The target is FabZ, the 3-hydroxyacyl-[acyl-carrier-protein] dehydratase. All structures and binding effects here are computed, not measured, and may be mistaken.

Target: MDIREIQAALPHRYPMLLVDRVLEVSDDHIVAIKNVTINEPFFNGHFPHYPVMPGVLIMEALAQTAGVLELSKEENKGKLVFYAGMDKVKFKKQVVPGDQLVMTATFIKRRGTIAVVEARAEVDGKLAASGTLTFACGQ

Starting design: GMRFSVKELGRLIIGSDDEKQTRATQEDLAKMLKVDADNAELTLTHEELKDLTFRFLDYMRENQ

Computed backbone of the complex, before any changes:
Amino acid sequence: MDIREIQAALPHRYPMLLVDRVLEVSDDHIVAIKNVTINEPFFNGHFPHYPVMPGVLIMEALAQTAGVLELSKEENKGKLVFYAGMDKVKFKKQVVPGDQLVMTATFIKRRGTIAVVEARAEVDGKLAASGTLTFACGQ
Amino acid sequence: GMRFSVKELGRLIIGSDDEKQTRATQEDLAKMLKVDADNAELTLTHEELKDLTFRFLDYMRENQ
């Protein structure tokens, strides 16, 4: 799934679209990437001698990865997805310019308009961040 | 909204579980918010958490 297909699924645009390509997708599982560059807006003028991706934005990228899967489904086309919560968030490795985030999201529960997702971001095959995400879809 | 201690906000913003890095961010965030670094809590939606993150980054740039 290329960036044009991602943009057809997600409403997010520059500078807050944080998914570059989908590598794998199934009914309840998605693998996607983001290339983290020095030109990201969250590096501009922030931590001049310490460019590190804010953890909140790593979690946003994971949420968008899950959103690609959910909003690509025909029954959800054109719906809004609300990020209702995050839990059990861990950070094991800081993410810096030059890193590629490999993002995995697995839907573990869908109940009415609520979805619960386990998500992880890896850099160079090592865990950088993980968490449990809760979404509300609809309206 | 989700409930966060200032310590948890520091951890989420810096993106590290390293207590030394988290503590510095926690103290700077408490200063920006004019709250107690150890005892204050905030209730934030996800959108408010993103907004707080960018506000904090601007604060650090302006005070560098």

This 64-residue minibinder docks mainly through two helices. Helix 1 and the following loop meet target G55, V56 and V89 to F91, largely through backbone hydrogen bonds. Helix 3 runs from target Y83 and E60, across target V56 and P54, to target F42, H46 and F47. Each mutant is built on and compared with the template, the best design so far. Residues are the binder's unless marked as the target's.

Q: Should R11E go into the affinity-maturation round?

A: No; it is predicted to undermine binding severely. R11, in helix 1, hydrogen-bonds to the backbone of target V89, whereas E11 only grazes target F91. Arginine's long reach and ability to donate to a backbone carbonyl probably matter, and glutamate offers neither.

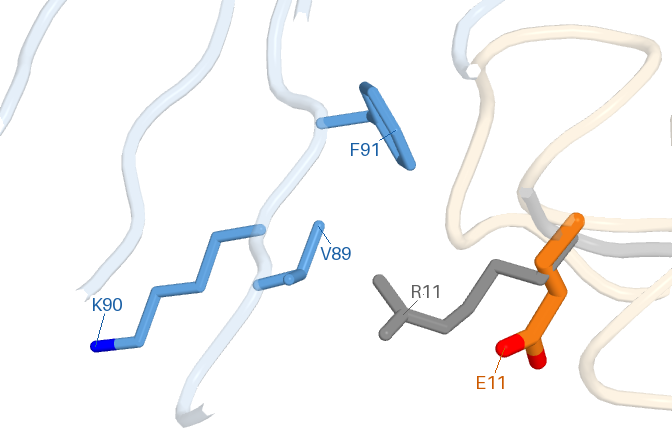
R11E beside target V89, K90 and F91, with the old side chain gray, the new one orange and the target blue. The close-ups each come from a single predicted structure, whose polar contacts are dashed; a bond that most other predictions lack is treated as absent in the text.

Q: Does R11I+S16L+D17Y leave binding intact?

A: No, predicted binding is badly impaired. I11 rests on target F91, and L16, in the loop, gains packing along target K92 to Q94. However, the hydrogen bonds from R11 to target V89 and from D17 to target F91 vanish, and Y17 finds no stable partner. The added packing apparently cannot compensate.

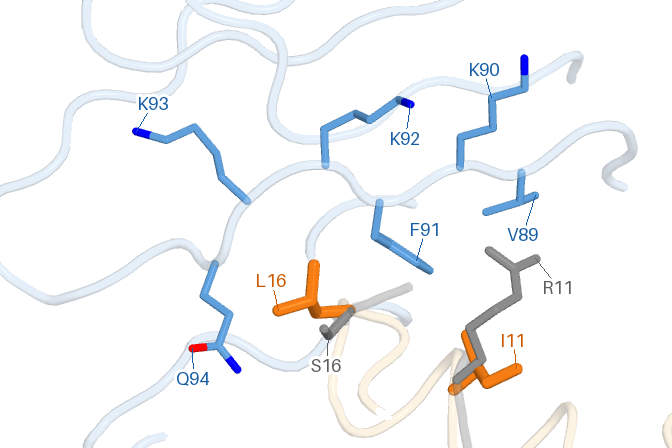
S16L and R11I with target V89 to Q94.

Q: Does R11V+K50H+D58S compromise binding relative to the template?

A: Yes, heavily, according to the prediction. V11 touches target F91 but lacks arginine's hydrogen bond. In helix 3, H50 trades lysine's salt bridge with target E60 for a hydrogen bond and adds packing against target M16 and V56. Position 58 stays off the interface. Losing R11 is a plausible cause, though it is not isolated here.

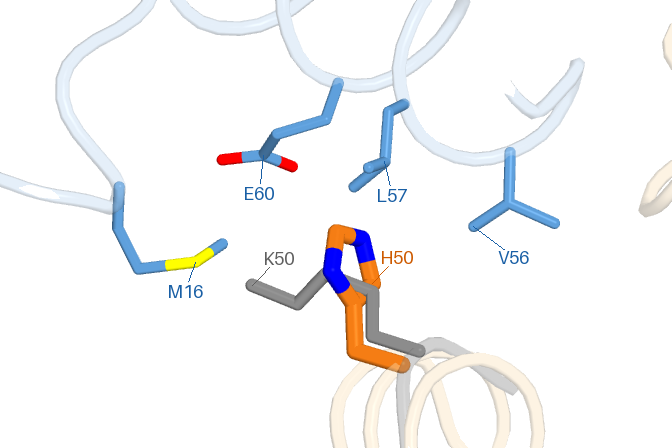
K50H with target M16, V56, L57 and E60.

Q: What would you expect from I13T+D17E+L57Q?

A: Expect much weaker binding. T13 hydrogen-bonds to target H46 but loses the backbone pairing with target G55. E17 keeps the bond to target F91 while leaving target K90. Q57 gives up target P54, touches target G45 and bonds to the backbone of target F42. Putting polar groups at two hydrophobic positions may be costly, but the replacements share the result.

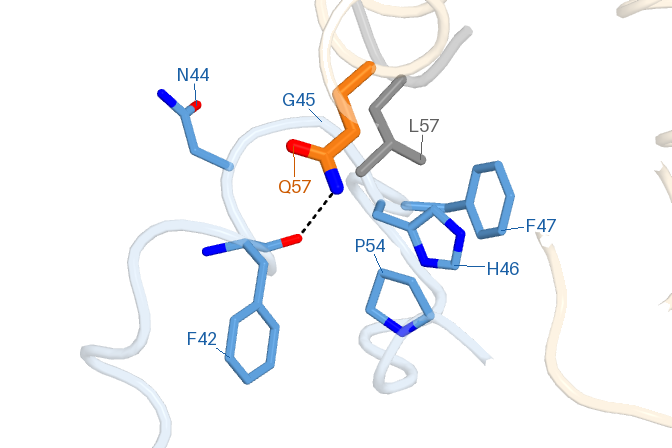
L57Q among target F42, G45, H46 and P54.

Q: Is L12F+D17G+R61Q bad news for binding?

A: Yes, the predicted loss is large. F12 keeps the backbone bonds to target G55 and V56 and extends its packing to target V56 and M86. G17 loses aspartate's hold on target K90 and F91, Q61 merely brushes target N44 and G45, and R11 releases target V89. The lost hydrogen bonds may outweigh the larger ring's contacts.

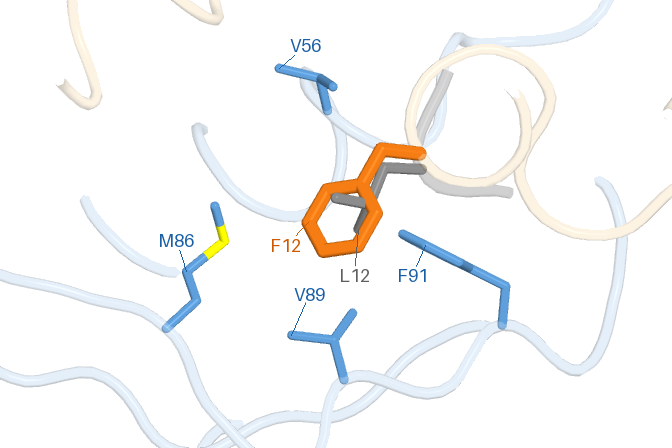
L12F among target V56, M86, V89 and F91.

Q: Is the R11W+S16E+H46Q mutant going to bind worse?

A: Yes, it is predicted to be far worse. The template has R11 bonded to target V89, S16 skimming target F91 and Q94, and H46 bonded to target E60 beside target Y83. The mutant cannot be placed reliably, so there are no new contacts to explain the loss.

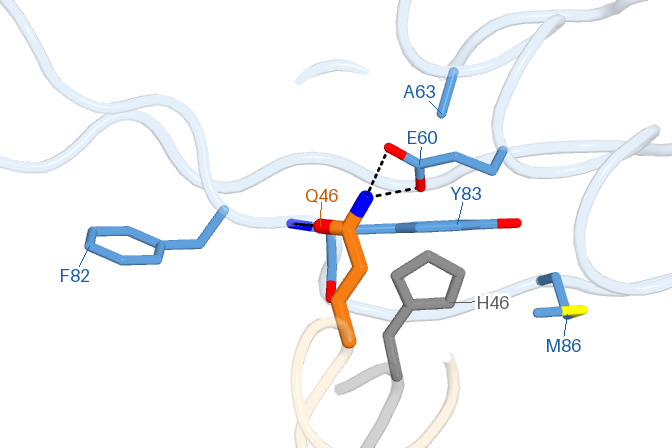
H46Q near target E60, Y83 and M86.

Q: Should G15L+Q21S+Q64L go forward into affinity maturation?

A: No; computed binding falls sharply. G15 lies close to target G55 and F91, Q21 grazes target Y50 and Q94, and Q64 rests on target P48. Leucine might crowd the turn that glycine allows after helix 1, but with no dependable docking for this mutant, that is a guess.

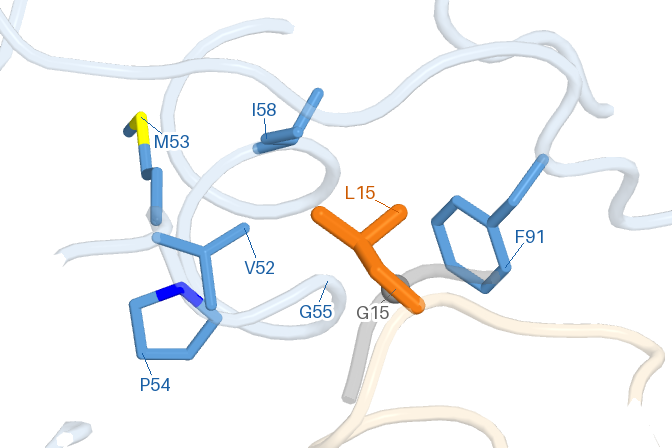
G15L near target P54, G55 and F91.

Q: Does L57I leave binding intact?

A: Yes, and it is predicted to improve it. Isoleucine keeps leucine's packing against target F42 and H46 while exchanging target P54 for G45, and I13 gains a backbone hydrogen bond to target H46. Q57 reached the same neighbors in an unsuccessful mutant, so a hydrophobic side chain branching near the backbone may be what suits this aromatic patch. L57I joins the template.

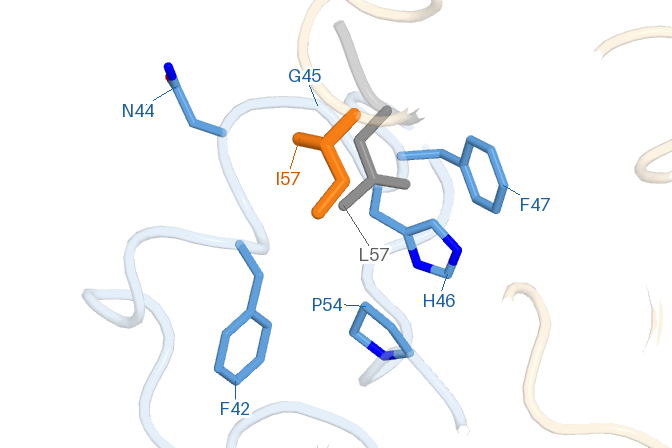
L57I among target F42, G45, H46 and P54.

Q: Does I13M+L49R+T53N compromise binding relative to this template?

A: Yes, the modelled drop is steep. M13 loses the backbone pairing with target G55, R49 swings from target V56 to M86, and N53 keeps target V56 but leaves P54. F54 also parts from target F42. Charged and polar groups probably cover this hydrophobic stretch poorly, although no single replacement can be blamed.

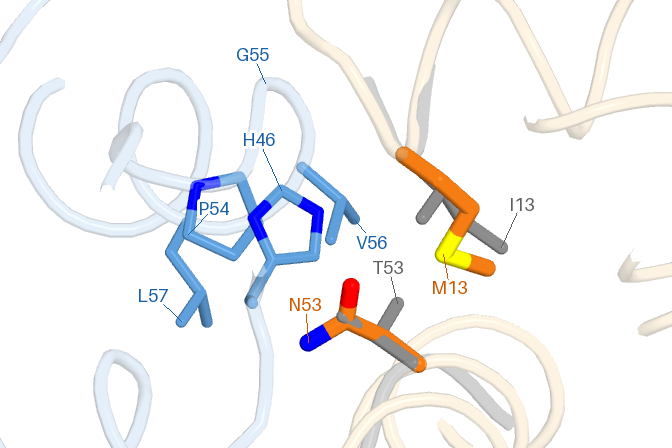
I13M and T53N with target H46, P54, G55 and V56.

Q: What would you expect if D58E were applied?

A: Expect roughly unchanged binding. Neither residue at this helix 3 position makes lasting contact with the target, and the charge is the same. The template keeps D58.

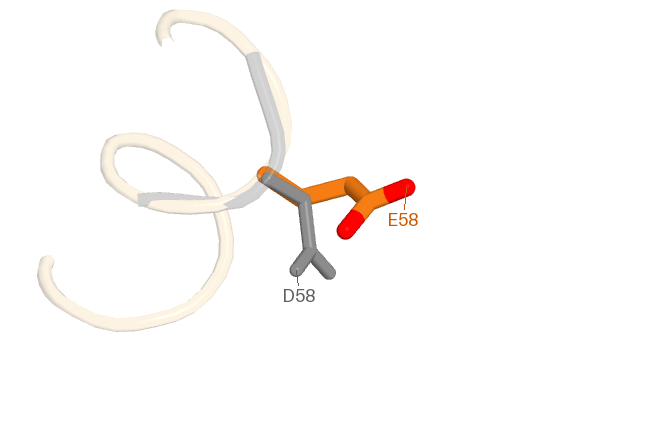
D58E, with no target residue close enough to be drawn.

Q: Is D17Y on its own bad news for binding?

A: Yes, predicted binding weakens. Aspartate packs against target K90 and F91 and bonds to the latter's backbone. Tyrosine keeps target K90 but bonds to the backbone of target V89 instead, while R11 loses both target V89 and F91. The bulky ring seems to displace the arginine.

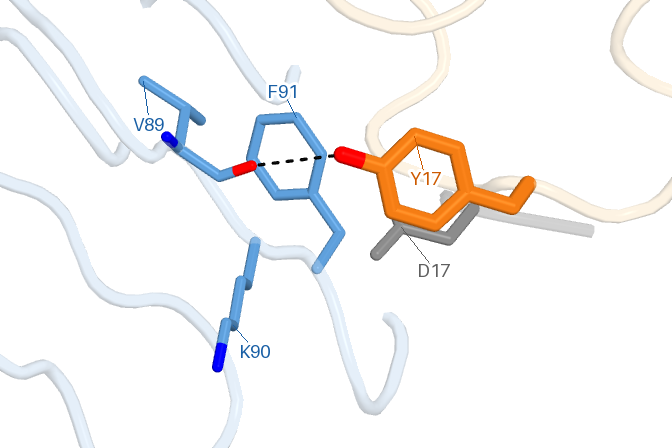
D17Y beside target V89, K90 and F91.

Q: Is the I13Y mutant going to bind worse?

A: Yes, it is predicted to be worse. Y13 retains the backbone bonds to target H46 and G55 and adds packing against target V56, but L12 slips off target M86 and T53 off target P54. The ring may push its neighbors aside, though the contacts do not settle this.

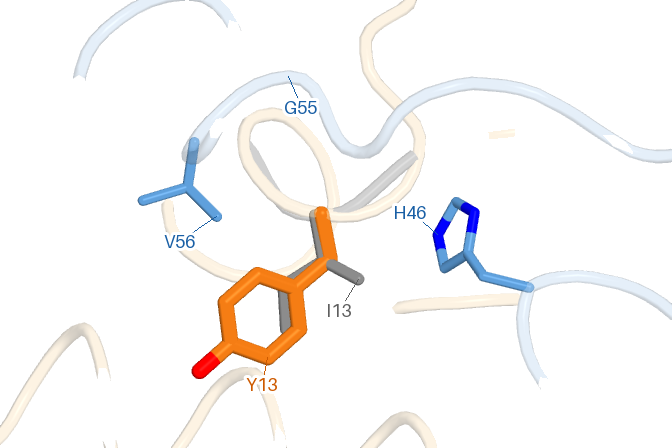
I13Y with target H46, G55 and V56.

Q: Should I13K+I14V+H46W go into the affinity-maturation round?

A: No; it is expected to undermine binding. K13 keeps the backbone bonds, while the shorter V14 loses firm packing against target F47. W46 still bonds to target E60 and adds target V56, M59 and M86 to its neighbors, but T53 leaves target V56 and M60 leaves target F47. The extra packing may be outweighed by losses elsewhere.

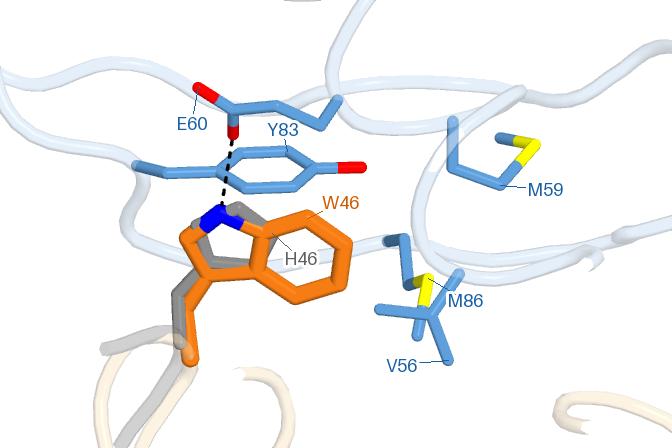
H46W among target V56, M59, E60, Y83 and M86.

Q: Does T22I+D28E+K50L leave binding intact?

A: Yes, and predicted binding improves. Positions 22 and 28, in helix 2, stay clear of the target. L50 gives up the salt bridge but packs against target M16 and E60; M2 gains target M86, and F54 loses target F42. Hydrophobic cover may be worth more than the charge pair, though effects from helix 2 cannot be excluded. All three replacements enter the template.

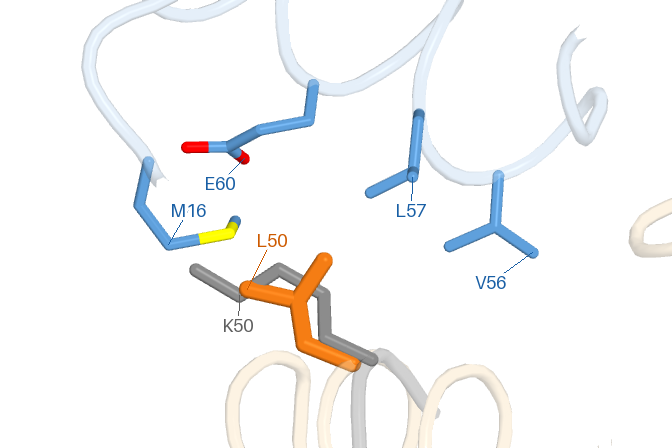
K50L with target M16, V56, L57 and E60.

Q: Does L49A compromise binding relative to the template?

A: Yes, the predicted penalty is large. L49 sits against target V56, which alanine scarcely reaches. T53 also loses target V56 and L12 loses target V89. Although L50 moves onto target V56 and F54 regains target F42, the missing leucine probably leaves a gap between the binder's helices and the target.

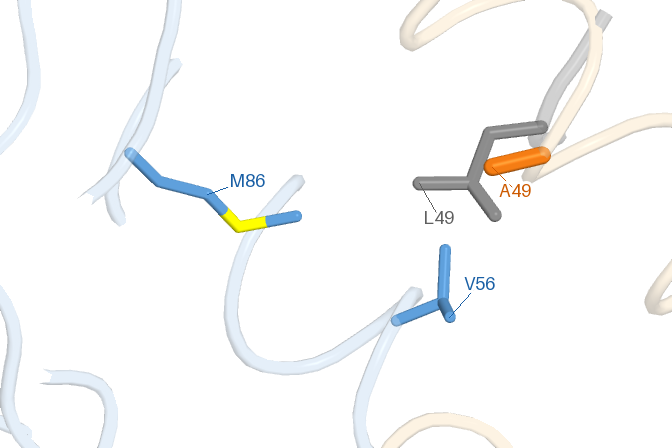
L49A near target V56 and M86.

Q: What would you expect from R61H?

A: Expect about the same binding. Near the end of helix 3, both residues touch target N44. Histidine adds a hydrogen bond to its backbone, while M2 loses target M86. This edge position appears tolerant, and the template keeps R61.

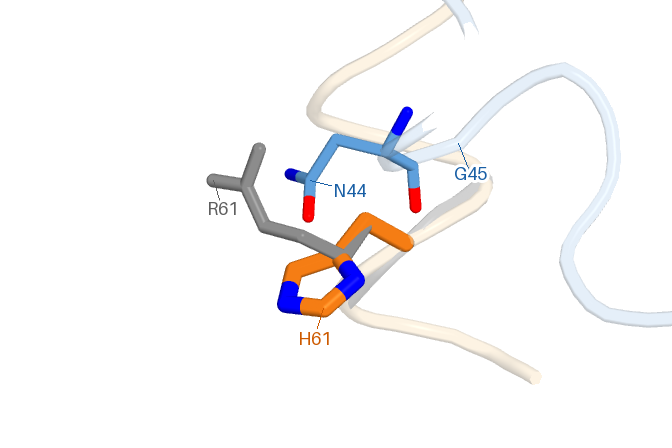
R61H beside target N44 and G45.

The best design overall carries T22I+D28E+K50L+L57I. It has a confidently modelled interface and is predicted to bind far better than the start.

Final design: GMRFSVKELGRLIIGSDDEKQIRATQEELAKMLKVDADNAELTLTHEELLDLTFRFIDYMRENQ

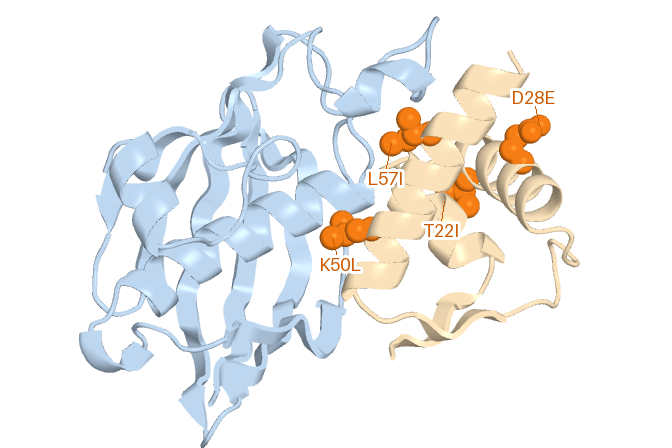
The final complex, with the target pale blue, the binder pale orange and side chains that differ from the start as orange spheres.

Against FabZ, the predictions favor backbone hydrogen bonds flanked by well-fitted hydrophobic packing. R11 and D17 hold the backbone of target V89 and F91, while L12 and I13 pair with target G55 and V56. On helix 3, the favored residues are a full-sized hydrophobe at 49 against target V56, isoleucine at 57 against target F42 and H46, and, less certainly, leucine at 50 beside target M16. H46 bonds to target E60, and T53, F54 and M60 continue the packing. Positions 58 and 61 tolerate the replacements tried singly.

The predictions argue against replacing R11, shrinking L49 or putting tyrosine at 13 or 17. Combined mutants also caution against polar replacements at 49 and 57 and against disturbing G15. Added contacts are not favored when they cost the existing hydrogen bonds or packing.